# Tuning an antibody against a bacterial winged-helix regulator

The target is a bacterial two-component transcriptional regulator of the winged-helix family, and the binder is an antibody Fv. All structures and binding effects here are computed rather than measured, and they may be mistaken.

Target: MVDAGDLVIDLGAATVTRAGERVHLTPREWGVLQMLVAHRGRLVTQRQLLQTVWGPAYTEETQYLRVYMGQLRRKLETDPAHPRHLITEAGRGYRFEVPAAGERPSEDR

Starting binder: VH: EVQLVESGGGLVQPGGSLRLSCAASGYTFGEYDVHWVRQAPGKGLEWIGGIELVIGAEIFSPKFKGRFTISADTSKNTAYLQMNSLRAEDTAVYYCARYKVFREFDYWGQGTLVTVSS VL: DIQMTQSPSSLSASVGDRVTITCRASSSSVGSYVHWYQQKPGKAPKLLIYSASNLQSGVPSRFSGSRSGTDFTLTISSLQPEDFATYYCQQGYSGATFGQGTKVEIK

This is the structural model for those sequences.
């Protein structure tokens, strides 16, 4: 179980909730998400994601990832254009961020 | 309940063509791959390929690429297997199956028989 | 190209017996992406076990799966008359490859 504040991801049950409500993911959306969450805080390369989710014959099909990352961001991010969890590492791959437990914004006094 | 129903099998001469259909119901069709698996009489299972429906990409076993194509019509919840240049060794029951997160086939149709005979 | 080698090709057993079927992957790259199916005569295959050891919903608990390296095992703890069938393993890492099948006959 991974608690990312507004997202709670249960890797064993293959479920994700956003703000306490279950979010439906397709099998391939889940495949991408679970890979990123399992390696949270670390880069997962385009090749690794494609190999795991589509297979070793598809490691150059980076457009597949762009489509699925867009879909995941629309479902899981508050603002898909400015993701907080599903981060692109340009030209390299993607990373899942767990923000500090959402306690105090740095700007509050 | 999830259901997959194949149709379009039959007798065809060598060199001929045939299009099989796989009608799906009981789930959101475009969210899952549909794959084709065949079984020659008295033999084991052989994977042909499938279609990933978000992107529309065909995924083939190398053995079948070029002779067979896979497509879908999401407005009809139906996937298709187009088979060309058929040979006697293509005689088999053809199943469609739903492909899932661990790349397992969790639901299968009942199959449709294709017989290629001169 | 990943091959899946099943053994035995066939077996005969009595109701109540413990039955074990094995499947060896030609590459460790398959990880746990190996699945087991039951097929009865004239019927489509039915998923029993996915990802090496997970029991598919609606499948009796007498079926179990395990992995040791590239060796995968399907176990039926107490064979029932309705378990007469052919069993297939399948890798899902690179496309799909099925084992040749194991026919289980009831004495």
């Amino acid at each position: 179980m991974v608690d990312a504040g507004d997202l709670v991801i249960d890797l064993g049950a293959a479920t994700v909730t956003r703000a306490g409500e279950r979010v439906h993911l397709t099998p391939r959306e889940w495949g991408v998400l679970q890979m990123l969450v399992a390696h949270r805080g670390r880069l997962v390369t385009q090749r690794q994601l494609l190999q795991t989710v589509w297979g070793p014959a598809y490691t150059e099909e980076t457009q597949y990832l762009r489509v699925y990352m867009g879909q995941l961001r629309r479902k899981l991010e508050t603002d898909p254009a400015h993701p907080r969890h599903l981060i692109t590492e340009a030209g390299r791959g993607y990373r899942f961020e767990v923000p500090a437990a959402g306690e105090r914004p740095s700007e509050d006094r | 309940e999830v259901q997959l129903v194949e149709s379009g099998g039959g007798l065809v001469q060598p060199g001929g063509s045939l299009r099989l259909s796989c009608a799906a119901s009981g789930y959101t069709f475009g969210e899952y791959d549909v794959h084709w698996v065949r079984q020659a009489p008295g033999k084991g299972l052989e994977w042909i390929g499938g279609i990933e429906l978000v992107i529309g990409a065909e995924i083939f076993s190398p053995k079948f690429k070029g002779r067979f194509t896979i497509s879908a019509d999401t407005s009809k919840n139906t996937a298709y297997l187009q088979m060309n240049s058929l040979r006697a060794e293509d005689t088999a029951v053809y199943y469609c199956a739903r492909y899932k997160v661990f790349r397992e086939f969790d639901y299968w149709g009942q199959g449709t028989l294709v017989t290629v005979s001169s | 190209d990943i091959q899946m080698t099943q053994s035995p090709s066939s077996l005969s057993a009595s109701v109540g017996d413990r039955v074990t079927i094995t499947c060896r992957a030609s590459s460790s790259s398959v990880g746990s992406y190996v699945h087991w199916y039951q097929q009865k005569p004239g019927k489509a295959p039915k998923l029993l076990i996915y990802s090496a050891s997970n029991l598919q919903s609606g499948v009796p608990s007498r079926f179990s799966g395990s992995r040791s390296g590239t060796d995968f095992t399907l176990t039926i703890s107490s064979l029932q008359p309705e378990d007469f069938a052919t069993y297939y393993c399948q890798q899902g890492y690179s496309g799909a490859t099925f084992g040749q099948g194991t026919k289980v006959e009831i004495k």

Numbering runs sequentially along each chain. Binder residues carry a VH or VL label, and all others belong to the target.

The site is largely helical, spanning Pro27 to Met35, Gln48 to Trp54, and Tyr64 to Gln71. Around these stretches lie Ala14 on a strand and the loop residues His24, Thr26 and Gly55 to Tyr58. At the start, CDR-H1 meets His24 and Thr26 to Arg28, CDR-H2 covers Tyr64, Val67 and Tyr68, CDR-H3 touches Pro27 and Trp30, and CDR-L3 reaches Gln51 and Pro56.

## Round 1

VH Y32L/I59Y/R103Y leaves the binder much weaker in the prediction. Beforehand, VH Tyr32 rests on Pro27, VH Ile59 leans against Tyr58, and VH Arg103 only grazes Thr52 to Gly55. The variant has no reliable modelled placement, so no single change can be blamed. The starting design remains the running best.

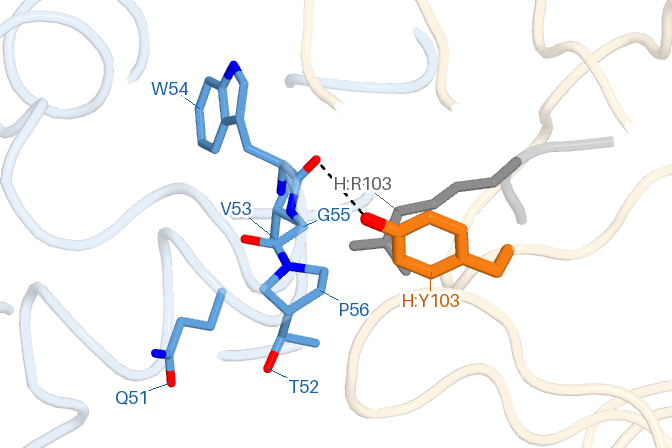
VH R103Y near target Gln51 to Pro56, with the old side chain in gray, the new one in orange and target residues in blue. Throughout, dashed lines are the polar contacts of just the one model drawn; some don't hold up in repeat predictions, and the text doesn't count them.

## Round 2

The binder bearing VH E52D/K100S/E104Q is predicted to engage the target far more tightly than the running best does. VH Glu52 lies against Arg28 and Tyr68, hydrogen-bonding to the latter. The shorter aspartate keeps that bond, adds one to Trp54 and forms a salt bridge with Arg28.

VH 100 only skims Pro27 as either lysine or serine, and VH 104 makes no lasting contact either way. Nearby, VH Phe102 gains Gly12 and Ala13, and VH Arg103 bonds to Gln34. A better-placed carboxylate is a plausible explanation, but the changes arrive together, and all three carry forward.

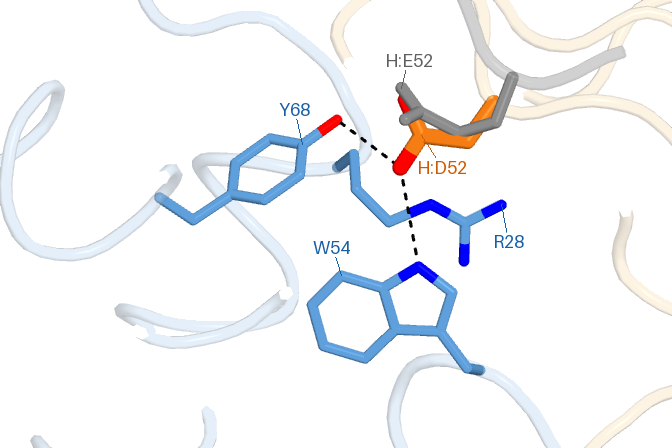
VH E52D with target Arg28, Trp54 and Tyr68.

## Round 3

The VH V101Y form of the binder grips the target more tightly in the model. Valine touches Ala14 and Pro27. Tyrosine extends that coverage to Leu25, Thr26 and Trp30 and hydrogen-bonds to the Leu25 backbone. A flat ring with a polar tip seems to suit this mostly nonpolar patch, and the change joins the running best.

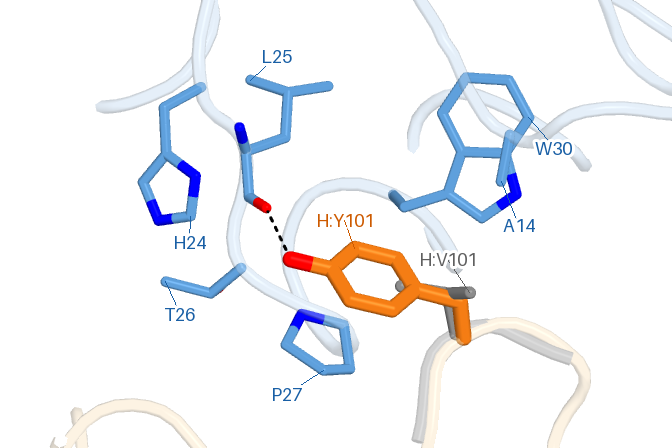
VH V101Y among target Ala14, His24 to Pro27, and Trp30.

## Round 4

For VL Y33D, the predicted effect is reduced affinity. VL Tyr33 lies against Gln34 and hydrogen-bonds to it, whereas aspartate makes no lasting contact, probably for lack of reach. VH Arg103 also loses a bond to the Thr52 backbone. The tyrosine stays.

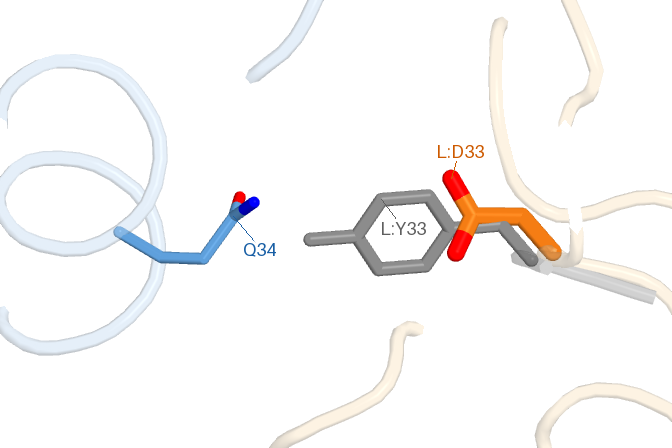
VL Y33D beside target Gln34.

## Round 5

VH D33Y with VL Y33L/Y93T is likely a major setback. These changes replace the VH Asp33 salt bridge partner of Arg28, the VL Tyr33 ring at Gln34 and the VL Tyr93 ring at Thr52. No dependable complex emerges. Losing the charge pair could matter, but its share is unknown, and the set is dropped.

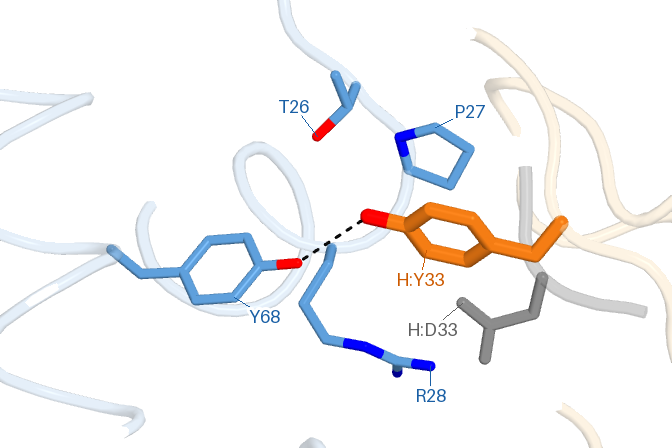
VH D33Y near target Thr26, Pro27, Arg28 and Tyr68.

## Round 6

VH V54R/Y101V/F102I leaves a far weaker binder, as predicted here. In the running best, VH Val54 touches Tyr68, VH Tyr101 covers the Pro27 patch, and VH Phe102 lies across Gly12 to Ala14. The variant cannot be placed with confidence. It undoes round 3, removes a second ring and adds positive charge near a site containing Arg28, any of which might hurt.

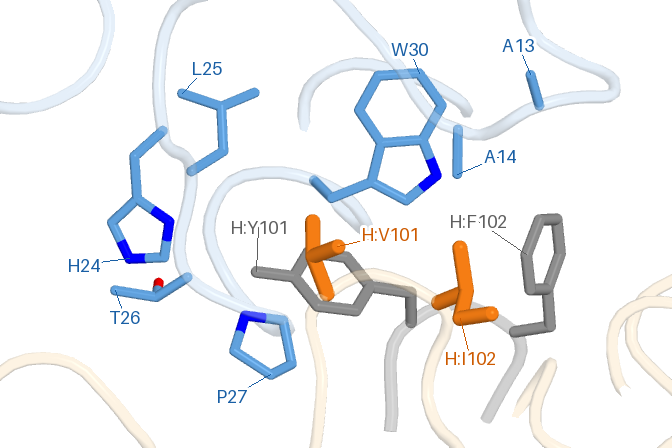
VH Y101V/F102I near target Ala13, Ala14, His24 to Pro27, and Trp30.

## Round 7

With VH Y101F, the binder is expected to engage the target less tightly than the running best does. Phenylalanine touches the same residues as tyrosine but has no hydroxyl to bond with the Leu25 backbone. That polar tip appears useful in this arrangement, and tyrosine is retained.

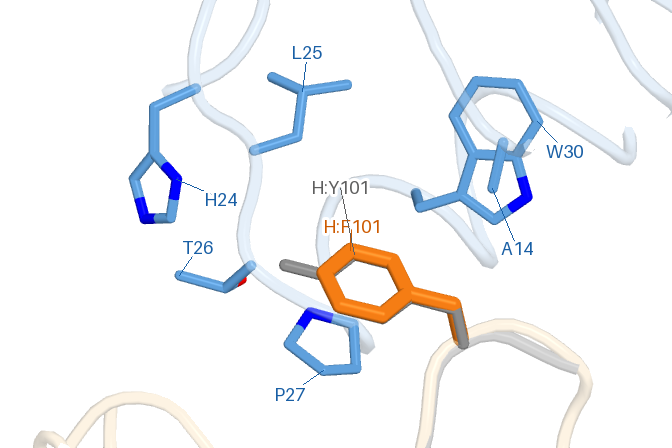
VH Y101F among target Ala14, His24 to Pro27, and Trp30.

## Round 8

The VH Y101W form has a much looser predicted grip. Tryptophan still bonds to the Leu25 backbone and touches Ala14, Thr26, Pro27 and Trp30. However, its close fit against Leu25 is lost, as is the bond from VH Arg103 to Thr52. A hydrogen bond alone is apparently not enough. The larger ring may unsettle the loop, though these modest differences do not fully explain so large a drop.

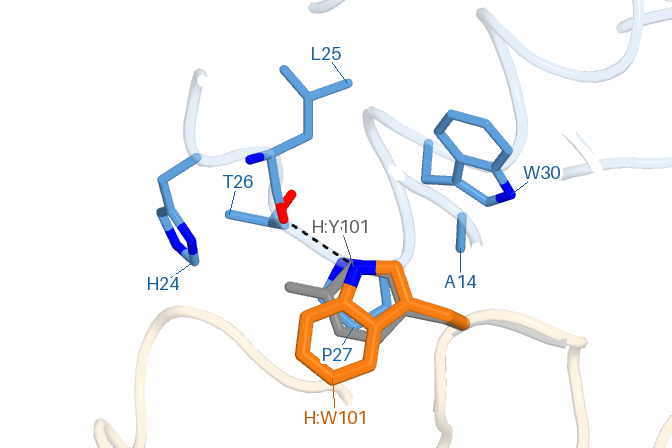
VH Y101W among target Ala14, His24 to Pro27, and Trp30.

## Round 9

The forecast for VH I59V/Y99G/Y101F is sharply reduced affinity. VH 59 moves from Trp54 to Tyr58, glycine at VH 99 gives up Arg28, and VH Phe101 holds only Pro27 and Trp30. The binder shifts, costing VH Asp52 and VH Ile55 their packing against Tyr68 and VH Phe60 its backbone bond to Tyr58. The drop exceeds that of VH Y101F alone, suggesting that the other changes add to the damage.

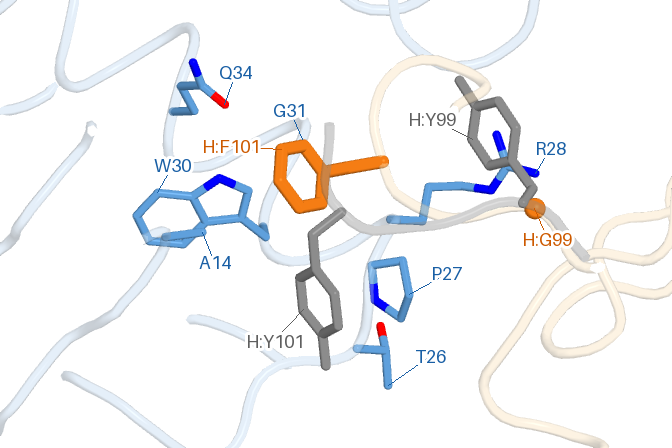
VH Y99G/Y101F near target Ala14, Thr26 to Arg28, Trp30, Gly31 and Gln34.

## Round 10

VH F102G is likely a large step backward. The phenylalanine ring covers Gly12, Ala13 and Ala14, while glycine holds nothing steadily, and VH Tyr101 loses Ala14 too. Such small target residues leave a surface that a ring can lie against. Glycine probably sacrifices that fit and loosens the loop as well. VH Phe102 stays.

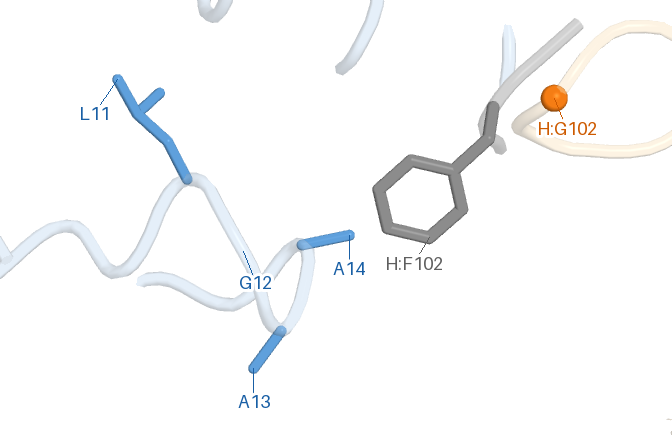
VH F102G beside target Leu11 to Ala14.

## Round 11

VH V54E/Y101I/R103D leaves the binder with much weaker computed binding. Where valine touches Tyr68, VH Glu54 contacts and hydrogen-bonds to both Thr26 and Tyr68, but sits close to the like-charged Glu29. VH Ile101 keeps only Trp30, and VH Asp103 loses arginine's bonds to Gln34 and Thr52. Other contacts with Gly12, Pro56 and Tyr58 disappear. Repulsion and reduced coverage may together outweigh the new bonds.

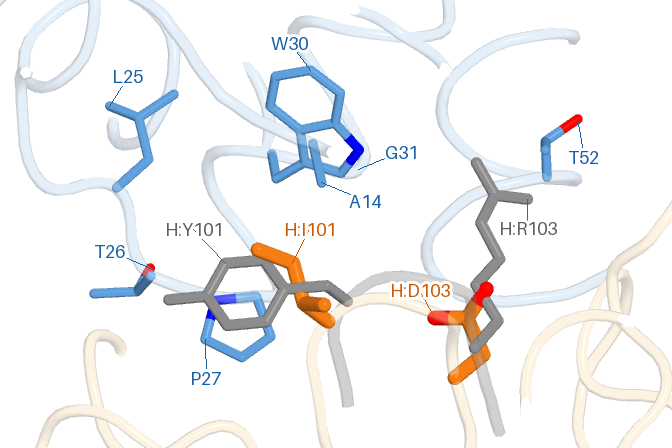
VH Y101I/R103D near target Ala14, Leu25 to Pro27, Trp30, Gly31 and Thr52.

## Round 12

The binder bearing VH Y101V/F102G/R103T is modelled as engaging far less tightly than the running best. Small residues replace the rings that span Gly12 to Ala14 and the Pro27 patch, along with the arginine that bonds to Gln34 and Thr52. There is no trustworthy complex to inspect. Rounds 3 and 10 already argue against the first two changes, so threonine's effect is unclear.

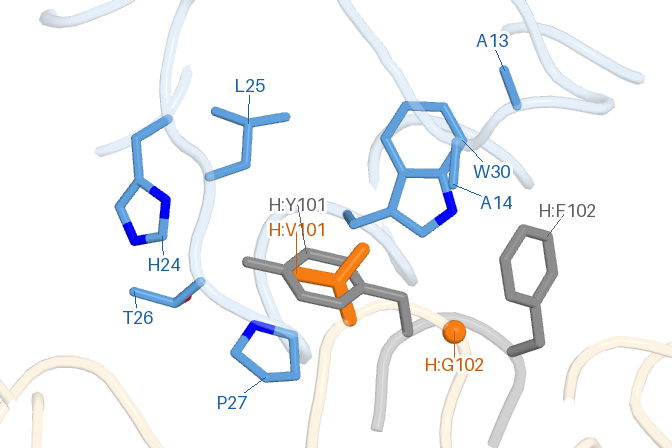
VH Y101V/F102G near target Ala13, Ala14, His24 to Pro27, and Trp30.

## Round 13

The VH R103W form is predicted to grip the target more tightly. Tryptophan gives up arginine's bond to Gln34 but keeps the one to the Thr52 backbone, and it settles against Trp54 and Gly55. The indole seems to suit this spot by combining a hydrogen-bond donor with a broad face.

Its neighbors adjust: VH Tyr99 gains Pro27, and VH Phe102 gains Gln34 and Met35. VH Tyr101 loses Thr26 and Leu25, including the backbone bond, so that bond is not indispensable. This becomes the running best.

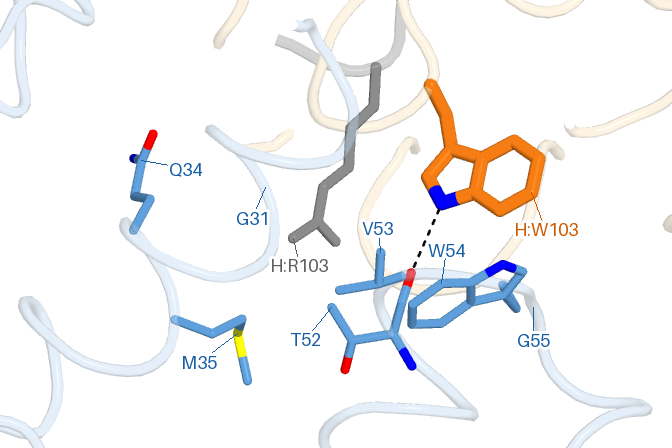
VH R103W with target Gly31, Gln34, Met35 and Thr52 to Gly55.

## Round 14

VH D52N is predicted to be strongly affinity-reducing. Asparagine is about the size of aspartate but neutral. It keeps only the hydrogen bond to Tyr68, losing the Arg28 salt bridge, the Trp54 bond and the surrounding packing. VL Tyr93 and VL Ser94 find new bonds to Thr52 and Gln51, while VL Tyr33 loses its bond to Gln34 and VL Ser94 its bond to the Gln51 backbone. A well-placed negative charge seems central here, so aspartate stays.

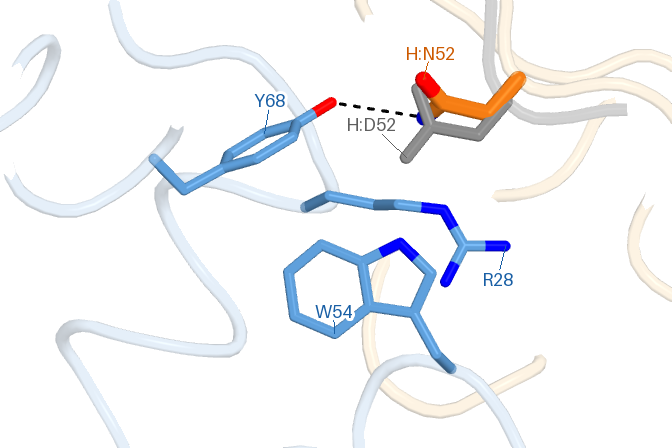
VH D52N with target Arg28, Trp54 and Tyr68.

## Round 15

VH Y32V is likely a wash. Valine rests on Pro27 just as tyrosine does, and VH Ile55 picks up Trp54. A small nonpolar side chain appears sufficient here, but with no clear gain, the running best keeps its tyrosine.

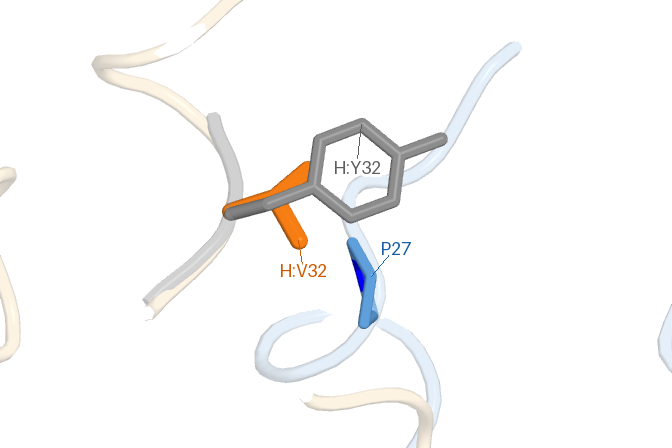
VH Y32V beside target Pro27.

## Round 16

VH Y99L leaves an about equally good binder in the prediction. Tyrosine presses against Pro27 and Arg28, whereas leucine merely brushes them, and VH Phe102 loses Met35. Those contacts seem to contribute little on balance. The change is not carried forward.

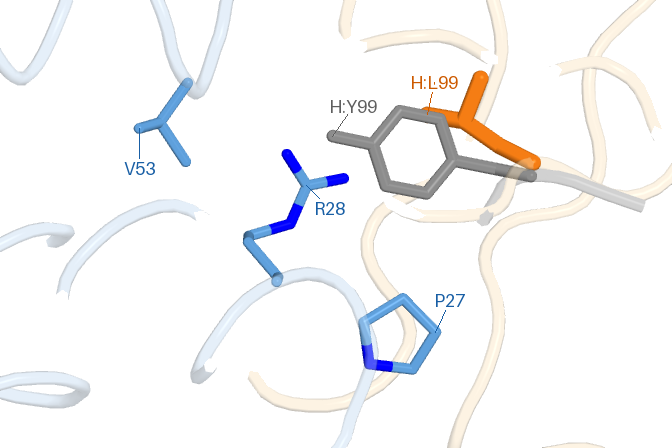
VH Y99L near target Pro27, Arg28 and Val53.

## Round 17

The binder bearing VH D52Y is expected to hold the target far less tightly than the running best does. The aspartate linking Arg28, Trp54 and Tyr68 gives way to a bulky neutral ring, and no credible bound arrangement results. Lost charge fits round 14, and crowding may add to the cost.

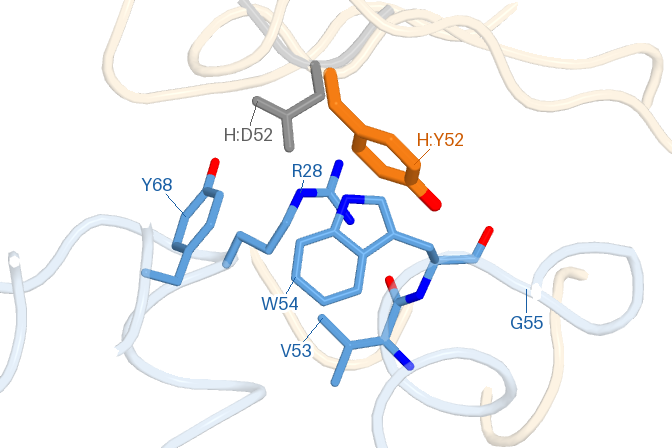
VH D52Y, laid onto the earlier design's pose, with target Arg28, Val53 to Gly55, and Tyr68.

## Round 18

The VH I55F form has a much weaker modelled grip. Phenylalanine touches Tyr64, Val67 and Tyr68 just as isoleucine does, but VH Asp52 loses its packing against Arg28 and Tyr68. The ring may disturb that neighboring cluster, although the contacts only partly account for the size of the loss. Isoleucine stays.

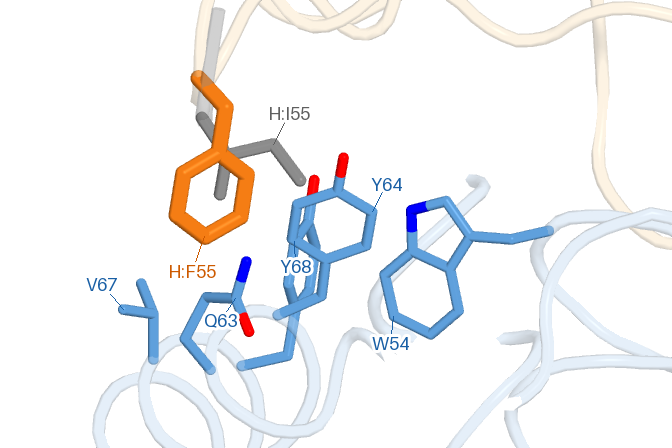
VH I55F with target Trp54, Gln63, Tyr64, Val67 and Tyr68.

## What the target wants

The best design is the one from round 13, carrying VH E52D/K100S/V101Y/R103W/E104Q with VL unchanged. Its interface is modelled with confidence, and its predicted binding is far better than the starting design's.

Final binder: VH: EVQLVESGGGLVQPGGSLRLSCAASGYTFGEYDVHWVRQAPGKGLEWIGGIDLVIGAEIFSPKFKGRFTISADTSKNTAYLQMNSLRAEDTAVYYCARYSYFWQFDYWGQGTLVTVSS VL: DIQMTQSPSSLSASVGDRVTITCRASSSSVGSYVHWYQQKPGKAPKLLIYSASNLQSGVPSRFSGSRSGTDFTLTISSLQPEDFATYYCQQGYSGATFGQGTKVEIK

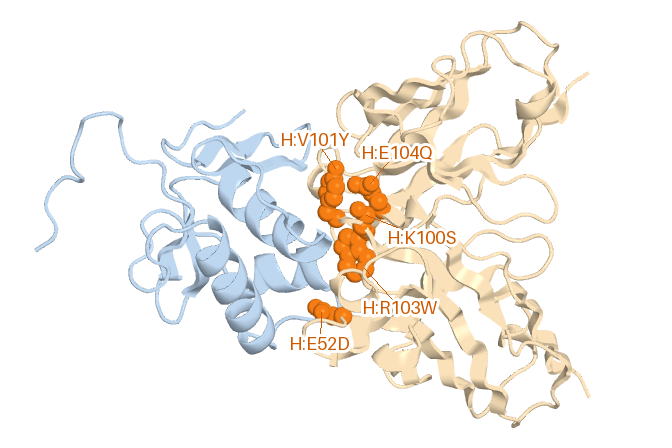
The final complex, with the target in pale blue, the binder in pale orange and the side chains that differ from the start as orange spheres.

The predictions favor negative charge around Arg28. VH Asp33 and VH Asp52 both form salt bridges with it, and the latter also bonds to Trp54 and Tyr68. The evidence is firmest at VH 52, where both neutral replacements fare badly. Next door, the Tyr64, Val67 and Tyr68 surface prefers isoleucine at VH 55 to phenylalanine.

In CDR-H3, they favor three consecutive aromatics: VH Tyr101 against Ala14, Pro27 and Trp30, VH Phe102 against Gln34 and Met35, and VH Trp103 against Trp54 and Gly55, with a bond to the Thr52 backbone. VL Tyr33 adds a useful reach to Gln34. VH 32 and VH 99 are more forgiving, accepting valine and leucine respectively.

The changes to avoid, by these predictions, are neutralizing VH 52, enlarging VH 55, replacing VH Tyr101 with a smaller residue or with tryptophan, stripping the ring from VH 102 and putting aspartate at VL 33. An acid at VH 54, close to Glu29, is also suspect, though it appears only alongside other changes.